The binder covers a stretch of helices and neighbouring loops, where acidic side chains border a patch of threonines and aromatic rings. This surface belongs to a SiaC family regulatory phosphoprotein domain-containing protein from Bacteroidota, and the binder is a nanobody.

Target sequence: MENISIKSSPETPYFPEVNFDSSTGICEIAGESYMEETYKFYLPLTTWIKEYISTIKKSIELNIKLIYLNTSSTKCILDILETLKDYEDDGGQVRVVWYYDKEDPDMIDEVEDFEAESGIKIELHELV

Starting nanobody: QVQLVESGGGLVQAGGSLRLSCAASGFTVGVWRMEWYRQAPGKEREGVALISKSGHGTRYADSVKGRFTISRDNAKNTVYLQMNSLKPEDTAVYYCNVLILYGLGRAEIYWGQGTQVTVSA

Modelled complex:
Amino acid sequence: MENISIKSSPETPYFPEVNFDSSTGICEIAGESYMEETYKFYLPLTTWIKEYISTIKKSIELNIKLIYLNTSSTKCILDILETLKDYEDDGGQVRVVWYYDKEDPDMIDEVEDFEAESGIKIELHELV
Amino acid sequence: QVQLVESGGGLVQAGGSLRLSCAASGFTVGVWRMEWYRQAPGKEREGVALISKSGHGTRYADSVKGRFTISRDNAKNTVYLQMNSLKPEDTAVYYCNVLILYGLGRAEIYWGQGTQVTVSA
């Protein structure tokens, strides 16, 4: 299956950078996510993860380096986390790491809410 | 049932000020992060400001930093957007929203109907 690589630019800073690597199972979403029509942006990402799970069936590591995401982006991320939880429940190897910005005073509490909502363990690391 | 009702929009001259209100019902303001968005004619809806569930975390789009302030009054179950130094490019319909997490994968987004802000040159 093909990798996903999406670059952010100064003209469209509201789109995150994305790198999903099928050979390693390492997936990264970084930057800011607050475009409208977020479903159209995230649908290929969710589809890729589901294809990986059904075909390659190896480990997935999701690294979230989002310093800001709006409510619709948050819902899309939660859908991905729930997909990963289903894979983990089915015996898949999953690791989710959320890199938080210490300048965002409530990020840790929000990630704990996302962990509780999705049911998947989320490791918290400081973004440096 | 969850509802969000925006108000306080109108026509204002450039350099003027408006305060928008987002009255919430069906949930308690302060339990969930709440956000303001805007949509200009022919453009995608864009994020403007957010306030964290604690009320201490705020974030703004670069285009409004220093001019707009998000706040809330938990006793009135209402979130506000104070808009100062308004520019014609701030002309848009302004919406508030909330993402409510019900557990078991039942997260839902709720939007208000919007309030029109028009800034004349």

All structures and binding effects here are predicted by computation, and none is measured. Numbering is sequential along each chain and follows no antibody scheme. Each mutant is made from the incumbent, the best nanobody so far, and compared with it.

What does K53N+L101Y do? K53 in CDR2 forms a salt bridge with target D113, and L101 in CDR3 rests against target D113, F114 and E117.

Prediction: The mutant ranks far worse, with no reliable pose. Losing the charge pair or crowding the helix could be responsible, but the two cannot be separated.

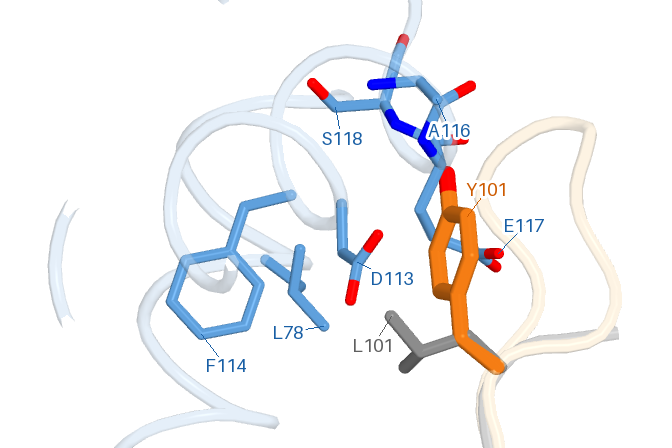
L101Y laid onto the incumbent's pose near target D113, F114 and E117, with the old side chain gray, the new orange and target residues blue. Throughout, dashed lines are the polar contacts of just the one model drawn; the text follows the consensus of the predictions, so the two can differ.

How does G103E+I109L fare? In CDR3, the G103 backbone hydrogen-bonds to target E117, while I109 lies against target S72 and K75.

Prediction: This is a far poorer predicted binder, and its placement is uncertain. Glutamate may be repelled by target E117, though leucine's different branching could also matter.

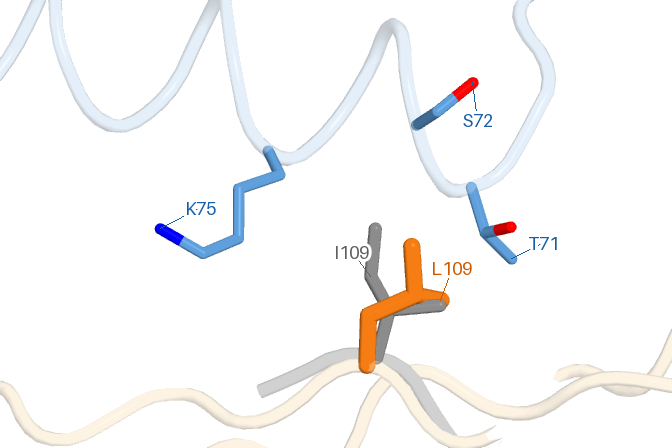
I109L overlaid on the incumbent's pose beside target T71, S72 and K75.

In CDR3, N97 touches and hydrogen-bonds to target T71, and L101 meets the helix around target F114. What follows from N97R+L101F?

Prediction: It ranks far worse, and no dependable complex emerges. Both side chains grow, so either might overfill its space.

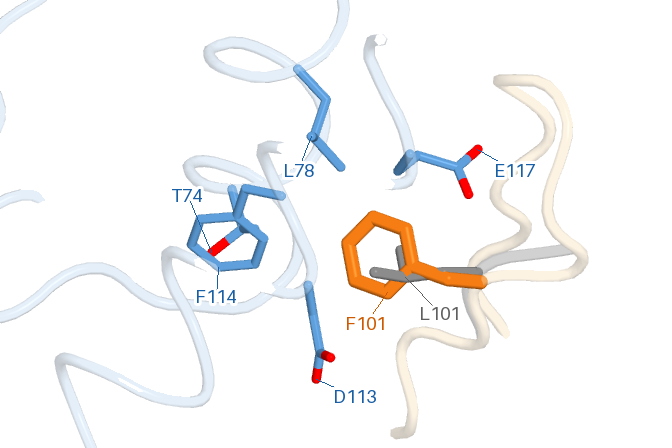
L101F placed on the incumbent's pose among target L78, D113, F114 and E117.

L50 in CDR2 contacts target Y68, and L99 in CDR3 sits against target T71, T74 and K75. What happens with L50D+L99Q?

Prediction: The result is a much poorer predicted binder with no clear pose. Either polar replacement may remove useful nonpolar packing.

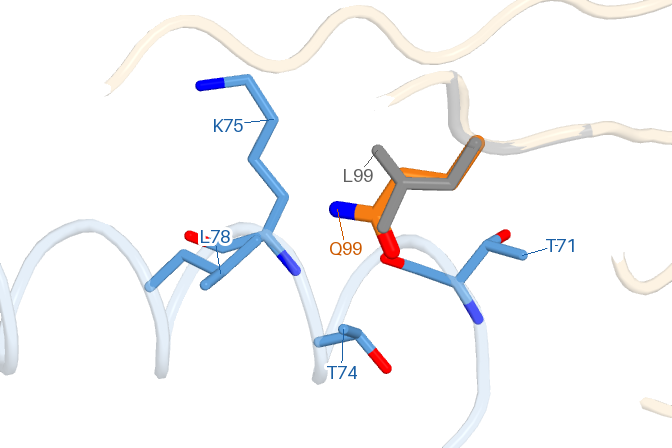
L99Q superimposed on the incumbent's pose near target T71, T74 and K75.

The backbone of CDR3 residue G105 hydrogen-bonds to target E117. What is the effect of G105P?

Prediction: The mutant ranks worse. P105 makes no lasting contact, and binder G103 and R106 also lose their backbone bonds to target E117, although binder Y102 gains contacts with target D113 and A116. Proline has no amide hydrogen and restricts the backbone, which probably reshapes the loop.

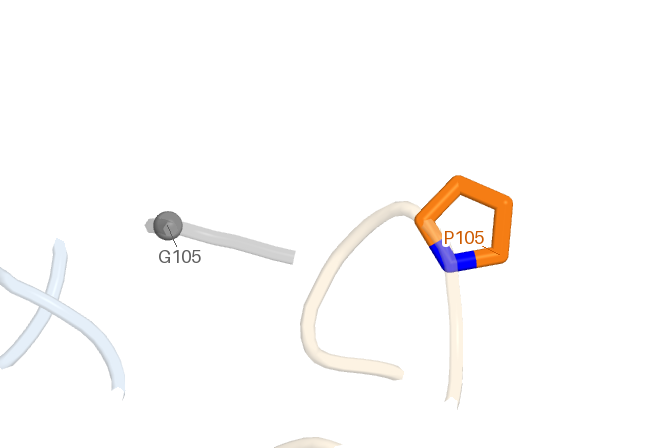
G105P, with the old binder laid onto the new pose and no target residue near enough to draw.

Y102 in CDR3 only grazes target E117. How does Y102I compare?

Prediction: It ranks far worse and cannot be placed reliably. So faint a contact does not explain the loss; tyrosine may instead support the loop's shape.

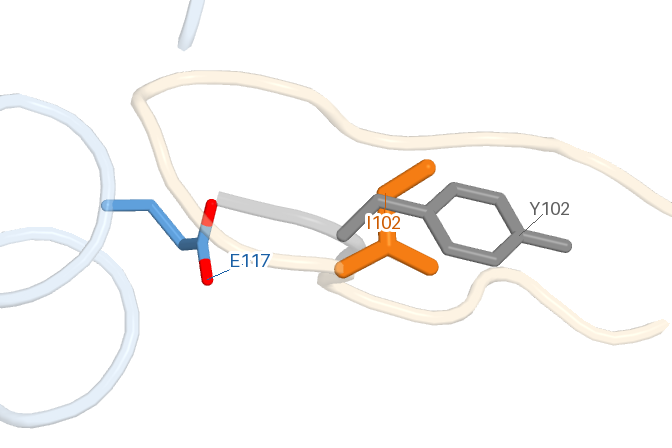
Y102I beside target E117.

Framework residue G47 has no consistent contact with the target. What does G47R change?

Prediction: A far poorer predicted binder results, without a settled pose. No lost contact accounts for it, but arginine might crowd the interface or disturb the framework.

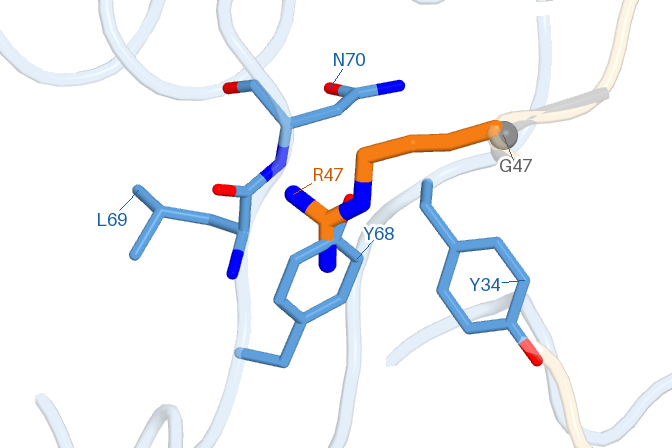
G47R laid onto the incumbent's pose near target Y34, Y68, L69 and N70.

What about L99A, at the leucine that lies against target T71, T74 and K75?

Prediction: This substitution ranks far worse and leaves the pose unresolved. Alanine is probably too short to cover the helix as leucine does.

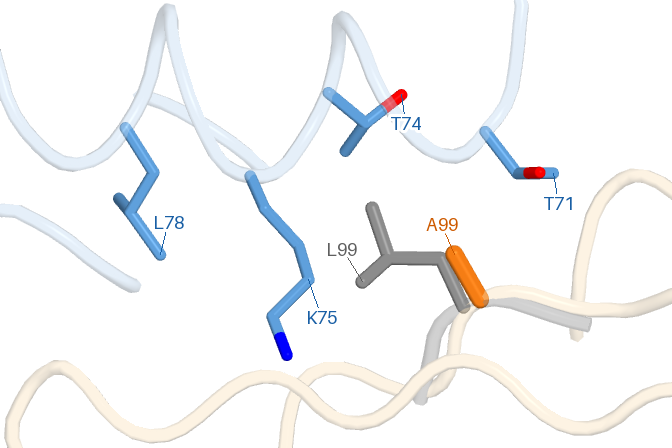
L99A with target T71, T74, K75 and L78.

Binder I109 leans on target S72 and K75. Where does I109S rank?

Prediction: Far worse, with no trustworthy placement. A small polar serine likely cannot supply isoleucine's packing.

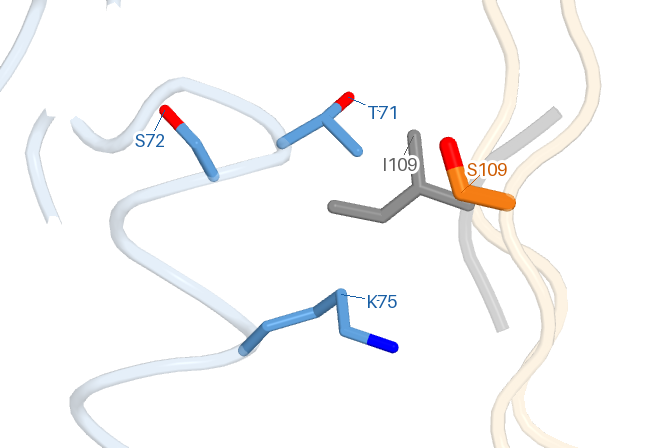
I109S facing target T71, S72 and K75.

The starting design is still the incumbent, with its G105 backbone bonded to target E117. What does G105R do?

Prediction: The mutant is a better predicted binder and becomes the incumbent. R105 keeps the backbone bond, lies against target E82, hydrogen-bonds to that residue's backbone and forms a salt bridge with target D86. The gain plausibly comes from reaching more acidic surface while preserving the loop's hold.

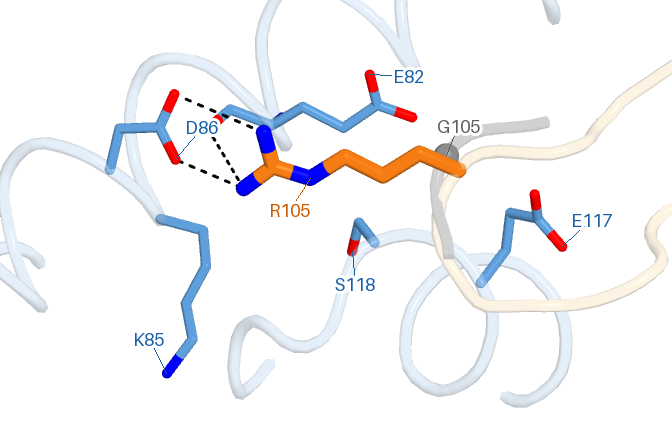
G105R with target E82, K85, D86 and E117.

Binder G103 and A107 both bond to target E117 through their backbones, and A107 also touches target K75. How does G103E+A107L turn out?

Prediction: It ranks far worse, and no convincing pose is found. Both mutants containing G103E fare badly, consistent with charge repulsion, but neither isolates it, and leucine may be too bulky here.

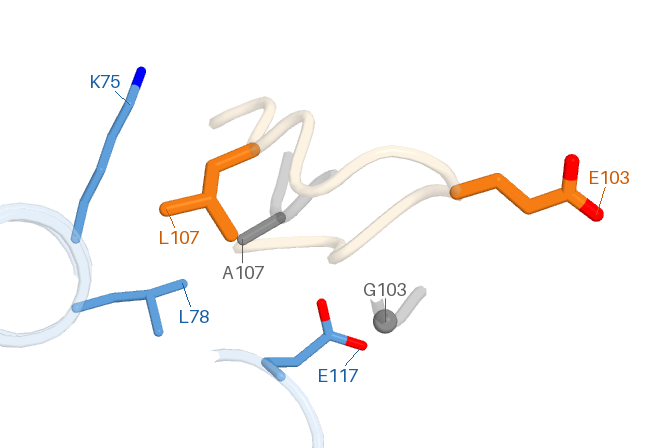
A107L and G103E near target K75, L78 and E117.

S54 in CDR2 hydrogen-bonds to target D106 through both side chain and backbone. What comes of S54L?

Prediction: This is a poorer predicted binder. Leucine rests against target D106 and D109 without either bond, and among other shifts, binder R105 loses its backbone bond to target E117. A hydroxyl seems to suit this acidic spot better than a hydrocarbon.

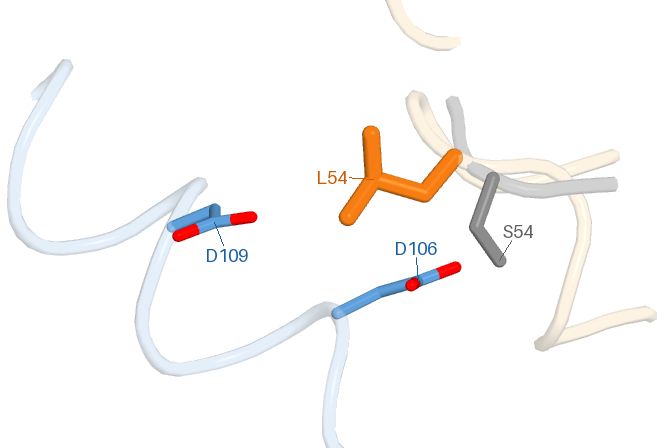
S54L beside target D106 and D109.

S52 in CDR2 touches and hydrogen-bonds to target D106, while binder R105 engages target E82, D86 and E117. What is the outcome of S52K+R105G?

Prediction: The pair ranks far worse. K52 trades its hydrogen bond for salt bridges with target D104 and E110, while G105 only brushes target E82 and E117. Undoing the earlier gain probably contributes, and lysine's own effect is unknown.

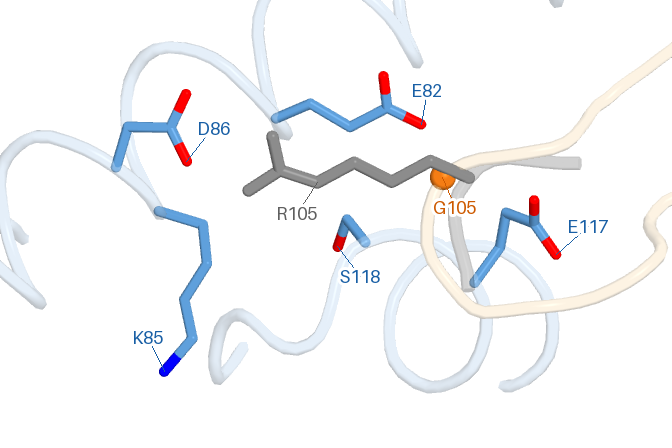
R105G with target E82, D86 and E117.

Binder L50 contacts target Y68, and the backbone of CDR3 residue R106 bonds to target E117. How does L50Y+R106H fare?

Prediction: It ranks better, and both substitutions join G105R in the incumbent. Y50 still lies against target Y68 and adds a hydrogen bond to target E110, while H106 retains the backbone bond. Binder R33 and E35 gain hydrogen bonds to the target's N70 backbone and Y68, respectively. Tyrosine's combination of ring and hydroxyl is a plausible reason, though neither substitution is tested alone.

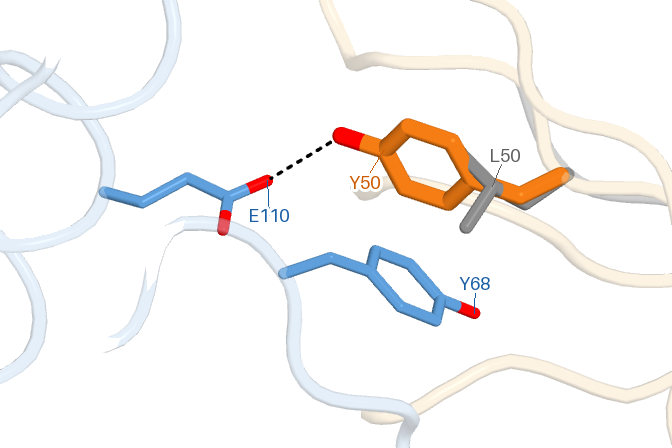
L50Y with target Y68 and E110.

In the incumbent, L99 sits against target T71 and T74. What does L99M bring?

Prediction: The mutant ranks worse. Methionine also reaches target K75, and binder E35 gains a bond to target T71, but binder R33, N97 and A107 lose hydrogen bonds to target N70, T71 and K75, respectively. Taken with L99A, this suggests that leucine's particular shape matters.

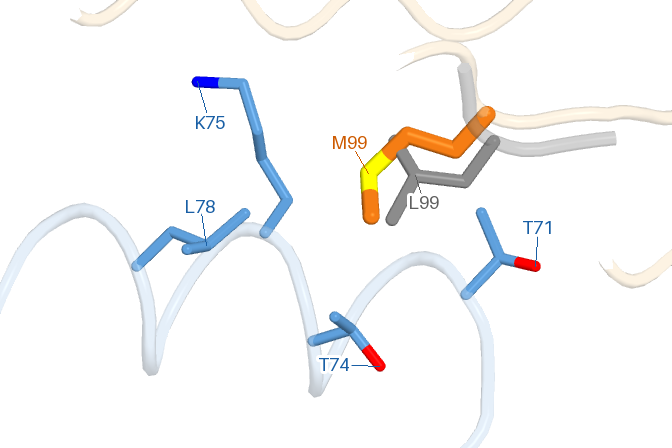
L99M against target T71, T74, K75 and L78.

Binder S54 hydrogen-bonds to target D106, and binder N97 to target T71. What happens with S54Y+N97S?

Prediction: The outcome is a far poorer predicted binder. Y54 lies against target D106 and D109 without the hydrogen bond, and S97 scarcely reaches target T71. New contacts from binder Y50 and K53 apparently do not compensate, and either substitution could contribute.

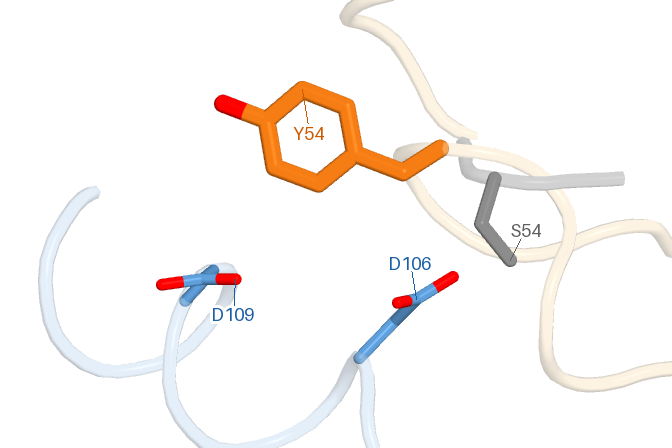
S54Y near target D106 and D109.

L104 in CDR3 only skims target E117, to which the binder's H106 backbone is bonded. Where does L104N+H106N land?

Prediction: It ranks about the same, so the incumbent stays. N104 remains marginal and N106 keeps the backbone bond, suggesting that these side chains contribute little directly.

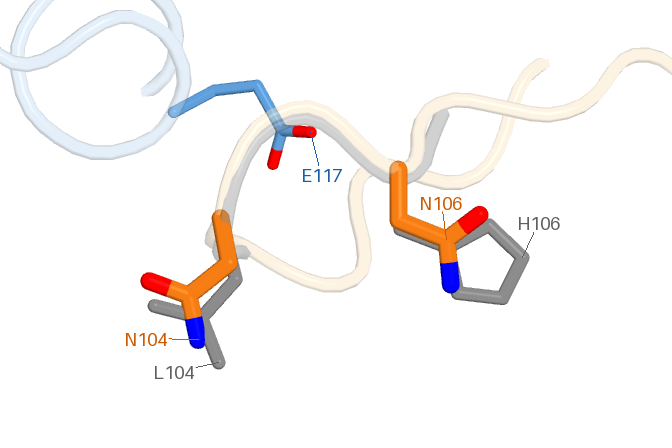
H106N and L104N beside target E117.

The best design overall carries L50Y+G105R+R106H. It is a far better predicted binder than the start, with a confidently modelled interface.

Final nanobody: QVQLVESGGGLVQAGGSLRLSCAASGFTVGVWRMEWYRQAPGKEREGVAYISKSGHGTRYADSVKGRFTISRDNAKNTVYLQMNSLKPEDTAVYYCNVLILYGLRHAEIYWGQGTQVTVSA

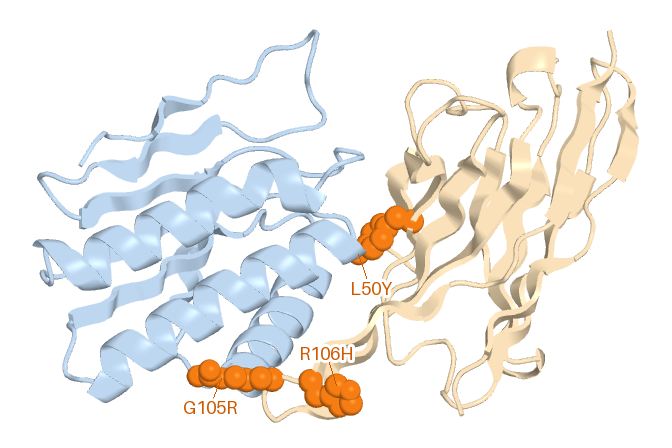
The final complex, with the target pale blue, the binder pale orange and side chains that differ from the start as orange spheres.

The predictions favor a binder that meets this target's acidic residues with well-placed positive charges and hydrogen-bond donors. Binder R33, K53, R59 and R105 pair with target E110, D113, E32 and D86, respectively, and arginine at 105 is the one gain isolated by a single substitution. Small hydroxyl side chains at binder positions 52 and 54 suit target D106, while binder Y50 reaches both target Y68 and E110.

Along the helices, the favored binder keeps L99, L101 and I109 for nonpolar packing, with E35 and N97 bonding to target T71. Its CDR3 holds target E117 through the backbone at positions 103, 105, 106 and 107. It retains Y102 and the small G47, G103 and A107, whereas positions 104 and 106 appear more tolerant.

The predictions disfavor proline at binder position 105, alanine or methionine at 99, serine at 109, isoleucine at 102, arginine at 47 and leucine at 54. Acidic residues at 50 or 103, aromatic rings at 101 and replacements for N97 also look unfavorable, though that evidence comes only from paired substitutions.